Researcher: The target is probable plastid-lipid-associated protein 5, chloroplastic, from Arabidopsis thaliana.

Target sequence: IQAVFSFPPRNGGAEKRKQLKHELVEAIEPLERGATASPDDQLLIDQLARKVEAVNPTKEPLKSDLINGKWELIYTTSAAILQAKKPRFLRSLTNYQCINMDTLKVQRMETWPFYNSVTGDLTPLNSKTVAVKLQVFKILGFIPVKAPDGTARGELEITYVDEELRISRGKGNLLFILKMFDPTYRIPL

Starting nanobody, numbered sequentially along the chain: QVQLVETGGGLVQPGGSLRLSCTASGFTFGDHLDNWVRQAPGKGLEWLSGISQSGSSTSYADSVKGRFTISRDNAKNTLYLQMNSLQPDDTAVYFCARIVIDPEDPIGAFEVYWGQGTQVTVSS

Folding the sequences together gives this model.
């Protein structure tokens, strides 16, 4: 038996994880966050993401301090986020997703040109899945719009998290791949 | 092609009432959170009121609570703002704004669409 009854090798797992993350991020780079991804590109990214998820070092993502902070979105299948029907100069330059599990808040932030954002509440359903309820929209960076009751959304599953990368999945084929931007950011109130 | 068109603006005396309408067309996607926003002369945009897609939930800015009522008629794709007890400082261009929320994005991907606005002038 070549299987060792000791715990898994420390070095092999970390090096494989690094390689798989590199392959995923490199494949994402030419896709404009997903806006130019063909169906074949989306399939490839999904396959690469699944390989990274298989080596997730964080068994309970929502209990890990790694989840907290400001994450920059580098790839998604969400048409609403990609804004591909808009001229490029009207699409958001950067999208952030911020999580604070100590206050149970989530925030999406667009930057230039419109600076729209939304803040919501999280309800953990298990160690990796949250239900999300939207609370406040901010239009043009400064006009607060309170969401009426009944604007509750669905569920978000955190399928991978480490110090640099997060993968999250929603209903259907919804996929978010994010890189850590500011681990010290905390959503106001 | 999506479009929002406001109507019903005009001149009204202080203390008067006015009902604004906003007709939506071309929207085929998402959950819609509809809003009224105004811009008084020389001032910035002020959010006034919002309503859920079903019409069952509403919210109001403190400045208009009790005087303005938002409603909608989904059969006509029309949003309304009933404005009572109007005063000169209610003079503004009134816009409807639709927040279109992706129902499959649990973190609330959304876009905002604006109408062209309708002028309301409260003057004796």
């Amino acid at each position: 038996i070549q299987a060792v009854f000791s715990f898994p090798p420390r070095n092999g797992g970390a090096e494989k994880r690094k390689q798989l993350k590199h392959e995923l991020v490199e494949a994402i780079e030419p896709l404009e966050r997903g806006a130019t991804a063909s169906p074949d590109d989306q399939l490839l990214i999904d396959q690469l993401a699944r390989k990274v998820e298989a080596v997730n070092p964080t068994k309970e993502p929502l209990k890990s301090d790694l989840i907290n902070g400001k994450w920059e979105l580098i790839y998604t299948t969400s048409a609403a986020i990609l804004q591909a029907k808009k001229p490029r100069f009207l699409r958001s330059l950067t999208n952030y997703q911020c999580i604070n599990m100590d206050t149970l808040k989530v925030q999406r932030m667009e930057t230039w040109p419109f600076y729209n954002s939304v803040t919501g509440d999280l309800t953990p359903l298990n160690s990796k899945t949250v239900a999300v309820k939207l609370q406040v929209f901010k239009i043009l960076g400064f006009i607060p719009v309170k969401a009426p009751d009944g604007t509750a959304r669905g569920e978000l599953e955190i399928t991978y998290v480490d110090e640099e990368l997060r993968i999250s999945r929603g209903k259907g084929n919804l996929l978010f791949i994010l890189k850590m931007f500011d681990p010290t950011y905390r959503i106001p109130l | 092609q999506v479009q929002l068109v406001e109507t019903g603006g005009g001149l009204v005396q202080p203390g008067g009432s006015l009902r604004l309408s906003c007709t939506a067309s071309g929207f085929t996607f998402g959950d819609h959170l509809d809003n009224w926003v105004r811009q008084a002369p020389g001032k910035g945009l002020e959010w006034l009121s919002g309503i859920s897609q079903s019409g069952s939930s509403t919210s109001y800015a403190d400045s208009v609570k009790g005087r303005f009522t938002i409603s909608r008629d989904n059969a006509k794709n029309t949003l309304y703002l009933q404005m009572n007890s109007l005063q000169p400082d209610d003079t503004a261009v009134y816009f409807c704004a639709r927040i279109v929320i992706d129902p499959e994005d649990p973190i609330g991907a959304f876009e905002v669409y604006w109408g062209q606005g309708t002028q309301v002038t409260v003057s004796s």

Modeller: All structures and outcomes here are computed predictions about the interface, not measurements.

Researcher: The first trial is E111T in the binder's CDR3, where Glu111 forms a salt bridge with target Lys86. Does it improve binding?

Modeller: No, it's predicted to be roughly neutral, so the starting design remains the parent. Thr111 gives up the bridge and only grazes target Ala80, which suggests that this charge pair contributes little.

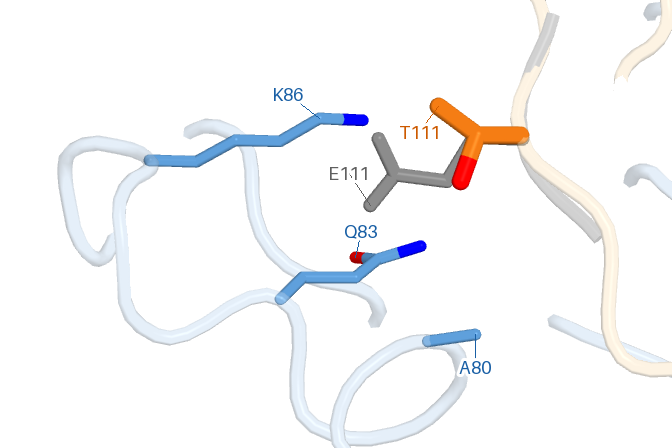
E111T near target Ala80, Gln83 and Lys86, with the old side chain gray, the new one orange and target residues blue. Dashes in these pictures mark polar contacts in a single prediction; some don't hold up in repeat predictions, and the text doesn't count them.

Researcher: CDR3 Pro106 rests against target Gly154, Glu155 and Leu156. Does P106E improve binding, or is it a liability?

Modeller: Neither; it's modelled as neutral and isn't kept. Glu106 retains those contacts, adds target Phe176 and hydrogen-bonds to the backbone of target Gly170. These gains may just offset the cost of putting a charge among nonpolar neighbours.

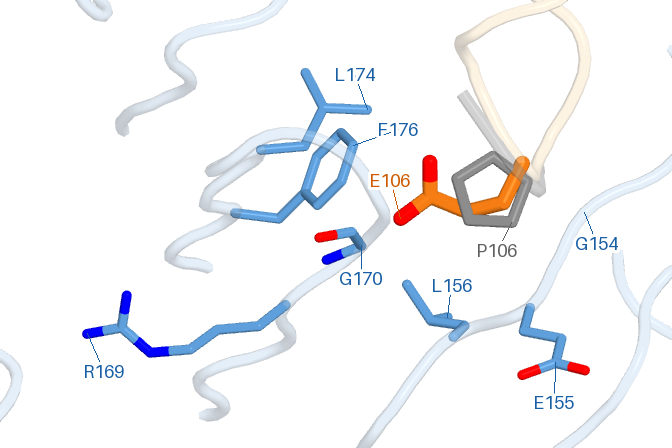
P106E with target Gly154, Glu155, Leu156, Gly170 and Phe176.

Researcher: CDR3 Ile101 lies against target Phe137 and Arg153. If we swap in I101W, does the binder hold on any differently?

Modeller: Yes, it's predicted to hold on better, and this becomes the parent. Trp101 keeps target Phe137 and trades Arg153 for Thr151, while binder Glu104 gains a salt bridge with target Lys171. The broad ring may cover this patch better in this design.

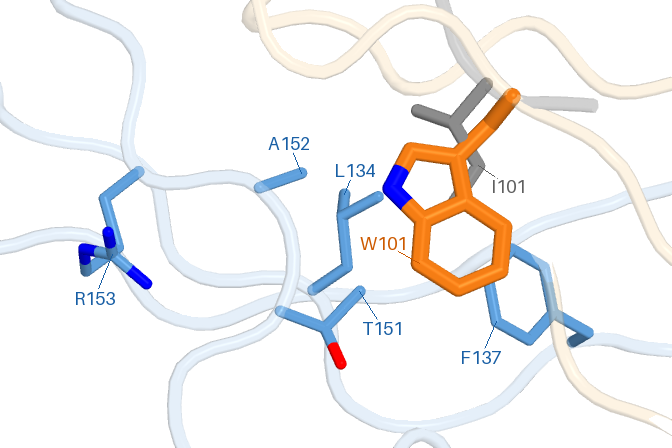
I101W with target Phe137, Thr151 and Arg153.

Researcher: CDR3 Glu104 and Glu111 now pair with target Lys171 and Lys86, respectively. Will the target be bound less tightly after E104G and E111D together?

Modeller: No, about equally tightly in the prediction, so neither is kept. Asp111 preserves its bridge, while Gly104 only brushes target Lys171 and Leu174. The bridge from position 104 therefore seems dispensable, though the paired substitutions could mask each other.

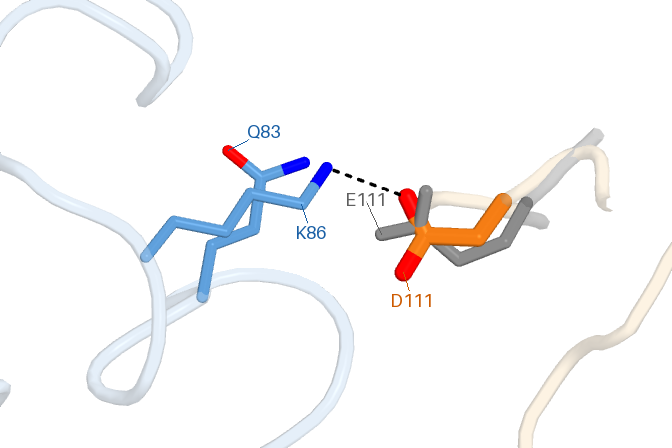
E111D with target Gln83 and Lys86.

Researcher: CDR2 Ser52 touches target Pro148, and CDR3 Ile107 meets target Gln97, Arg108, Leu156 and Phe176. What does S52I with I107L do to predicted binding?

Modeller: Improvement. It's a large one, and both join the parent. Ile52 stays on target Pro148, and Leu107 sits against target Gln97, Val106 and Leu156. Binder Ser57 and Ser59 gain hydrogen bonds to the target backbone at Asp149 and Lys146. Isoleucine may suit the nonpolar proline ring and help seat CDR2, and leucine may fit the target's strands better, but neither substitution can be credited alone.

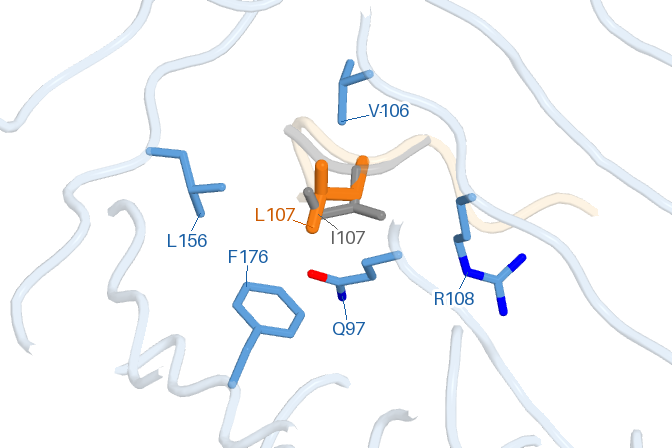
I107L with target Gln97, Val106, Arg108, Leu156 and Phe176.

Researcher: Binder Trp101 now contacts target Phe137, Thr151 and Ala152. Does the reversal W101I improve binding?

Modeller: Yes, predicted binding improves, and this becomes the parent. Ile101 keeps only target Phe137, and binder Asp102 picks up target Ala80. The contacts don't explain the gain. Since tryptophan is favored in the earlier background, the preference here probably depends on the residues at binder positions 52 and 107.

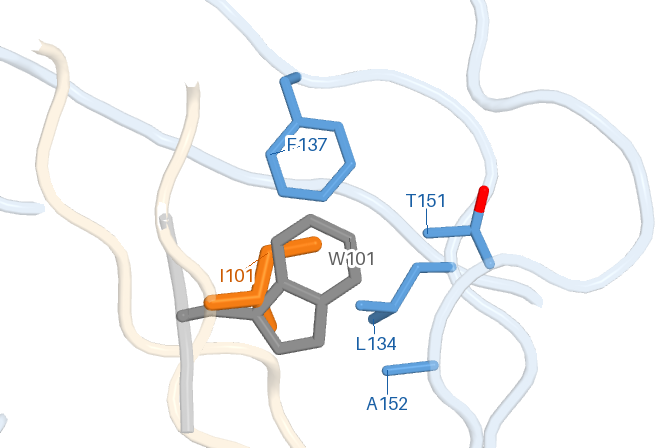
W101I with target Phe137, Thr151 and Ala152.

Researcher: Binder Leu107 nestles among target Gln97, Val106, Arg108, Val132 and Leu156. Is L107D an improvement or a liability?

Modeller: Neither; it's computed as neutral, and leucine stays. Asp107 hydrogen-bonds to target Gln97, forms a salt bridge with target Arg108 and touches target Phe176. The site has both polar and nonpolar groups, so polar bonds plausibly make up for the lost hydrophobic contact.

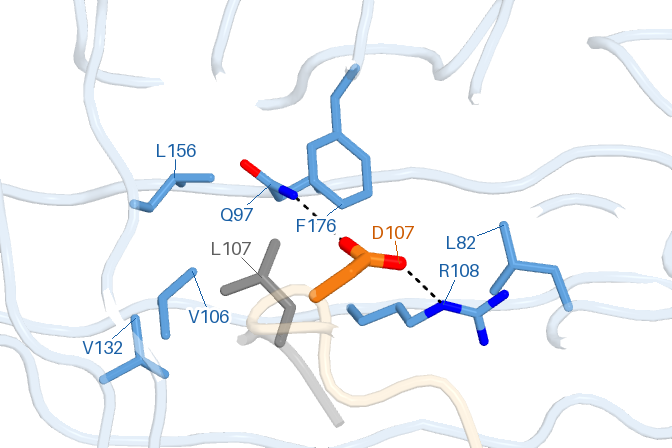
L107D with target Gln97, Val106, Arg108, Leu156 and Phe176.

Researcher: In CDR3, Glu104 skims target Lys171 and Leu174, and Asp105 skims target Ile81, Arg108, Leu174 and Phe176. With E104R and D105N, does the binder hold on any differently?

Modeller: Not really; the predicted hold is the same, and the parent stands. Arg104 only grazes target Leu174, while Asn105 hydrogen-bonds to target Ser78 and leans on target Ile81. Both acids make only marginal contact, which may be why their charges can go.

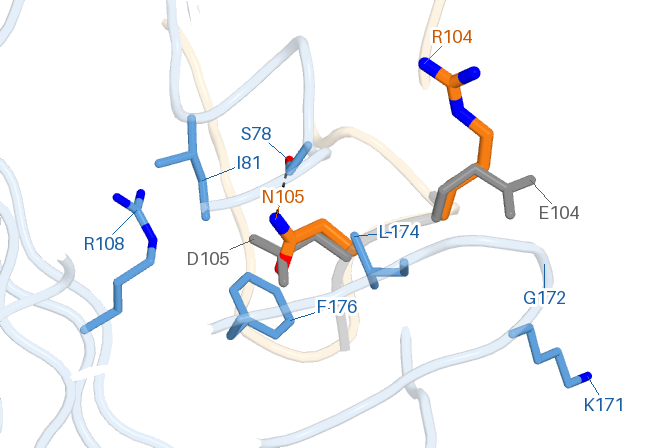
E104R and D105N with target Ser78, Ile81, Lys171 and Leu174.

Researcher: In this parent, binder Pro106 touches target Gly154, Glu155, Leu156 and Leu174. Will the target be bound less tightly after P106E here?

Modeller: Yes, less tightly by prediction, so proline stays. Glu106 leaves both target leucines for Gly170 and Lys171, hydrogen-bonding to the latter's backbone, and binder Leu107 loses target Val106. The same substitution is neutral in the starting design, so this parent may rely more on proline's shape and nonpolar contacts.

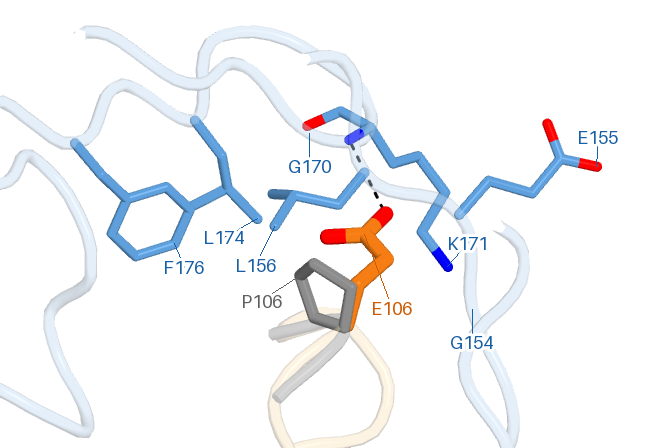
P106E with target Gly154, Glu155, Leu156, Gly170, Lys171 and Leu174.

Researcher: CDR2 Thr58 hardly reaches target Pro148, and binder Leu107 occupies the site around target Gln97, Val106 and Leu156. What is the predicted binding consequence of T58M with L107Q?

Modeller: None. Neither is carried forward. Met58 remains peripheral, while Gln107 hydrogen-bonds to target Gln97 and keeps target Leu156. Again, a polar bond seems able to compensate for reduced packing at 107.

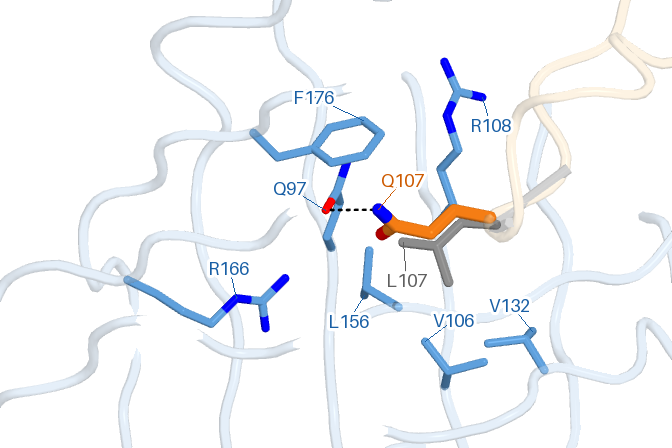
L107Q with target Gln97, Val106, Arg108, Val132 and Leu156.

Researcher: Does T58W alone, at that binder position just within reach of target Pro148, improve binding?

Modeller: No, it's expected to be roughly neutral, and threonine stays. Even Trp58 only brushes target Pro148, so this side chain probably points away from any useful surface.

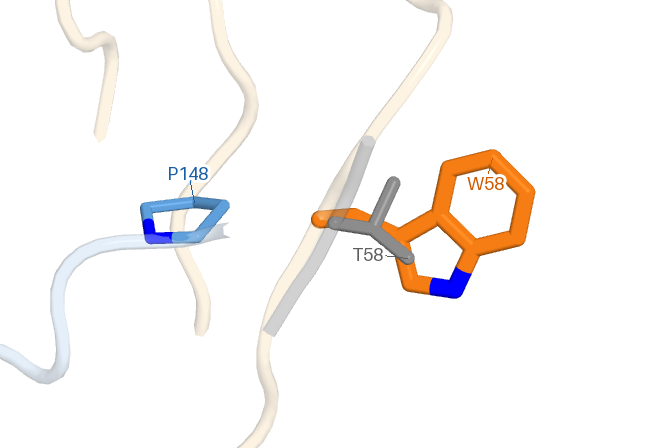
T58W beside target Pro148.

Researcher: CDR3 Ala109 rests on Ile81 in a target helix. Does A109E improve binding, or is it a liability?

Modeller: Neither; the prediction is neutral, and alanine stays. Glu109 forms salt bridges with target Arg33 and Arg108 and hydrogen bonds with target Ser78 and Gln83. It also sits close to target Glu110, and that repulsion, with packing lost elsewhere in CDR3, may cancel the gains.

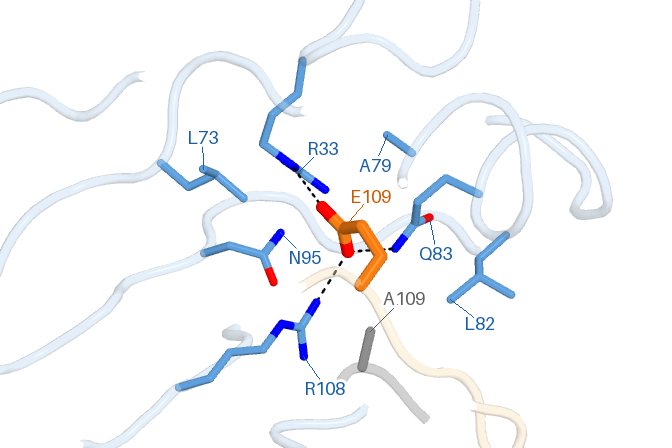
A109E with target Arg33, Ala79, Leu82, Gln83 and Arg108.

Researcher: CDR2 Ser57 hydrogen-bonds to the backbone of target Asp149. If we swap in S57M, does the hold change?

Modeller: Not really; it's modelled as the same, so the parent is unchanged. Met57 lies against target Asp149 without the hydrogen bond, apparently an even trade.

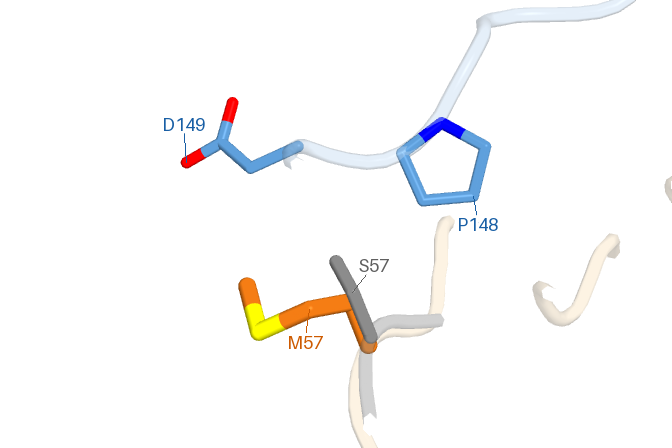
S57M with target Pro148 and Asp149.

Researcher: Binder Asp105 has only glancing contact with target Ile81, Arg108, Leu174 and Phe176. Will the target be bound less tightly after D105W?

Modeller: Yes, it's predicted to be bound less tightly, and aspartate stays. Trp105 reaches target Val132, Leu156, Leu174 and Phe176, but binder Pro106 shifts from target Glu155 and Leu156 to Val132 and Leu134. The ring likely wins its contacts by displacing the neighbouring part of the loop.

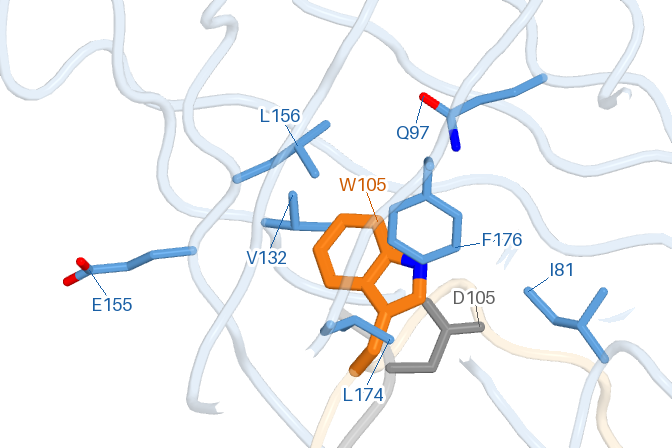
D105W with target Ile81, Val132, Leu156, Leu174 and Phe176.

Researcher: CDR3 Ile99 sits against target Phe137, Ile139 and Val145. What does I99W do to predicted binding?

Modeller: Decline. It's a steep one, and isoleucine stays. Trp99 touches the same residues, but binder Ile101, Leu107 and Phe110 lose target Phe137, Leu156 and Val118, respectively. The extra bulk probably pushes other parts of CDR3 out of place.

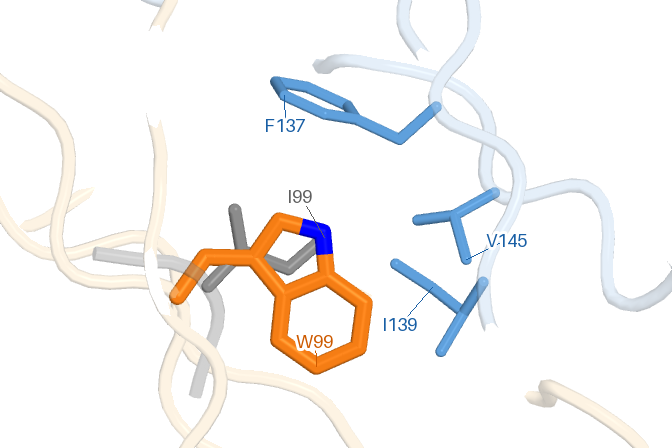
I99W with target Phe137, Ile139 and Val145.

Researcher: Which design is best overall?

Modeller: The starting nanobody with S52I and I107L, position 101 having returned to isoleucine. It's predicted to bind far better than the start, and its interface is modelled with confidence.

Final sequence: QVQLVETGGGLVQPGGSLRLSCTASGFTFGDHLDNWVRQAPGKGLEWLSGIIQSGSSTSYADSVKGRFTISRDNAKNTLYLQMNSLQPDDTAVYFCARIVIDPEDPLGAFEVYWGQGTQVTVSS

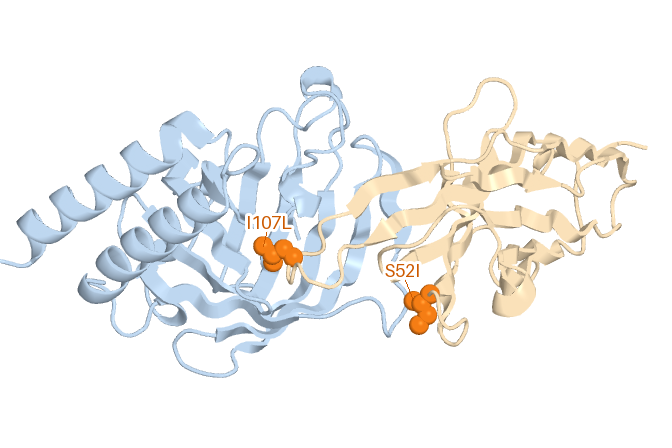
The final complex, with the target pale blue, the binder pale orange and the S52I and I107L side chains as orange spheres.

Researcher: What does this target want from a binder?

Modeller: The predictions favor nonpolar coverage of its strands. Binder Leu33, Ile99, Ile101 and Phe110 gather around target Phe137, while framework Leu45, Trp47 and Trp114 cover target Ile143 and Val145. Binder Ser57 and Ser59 bond to the nearby target backbone, though methionine is tolerated at 57.

The largest predicted gain comes from isoleucine at binder position 52, against target Pro148, together with leucine at 107. Position 107 also accepts polar side chains that bond to target Gln97. Proline is the safer choice at 106, and the preferred size of hydrophobe at 101 depends on the rest of the design.

The predictions argue against tryptophan at binder positions 99 and 105, where bulk appears to disturb neighbouring contacts. They also show no net reward for adding salt bridges at 107 or 109, and little cost for losing one at 111. Overall, they favor side chains that fit together over those that simply add contacts.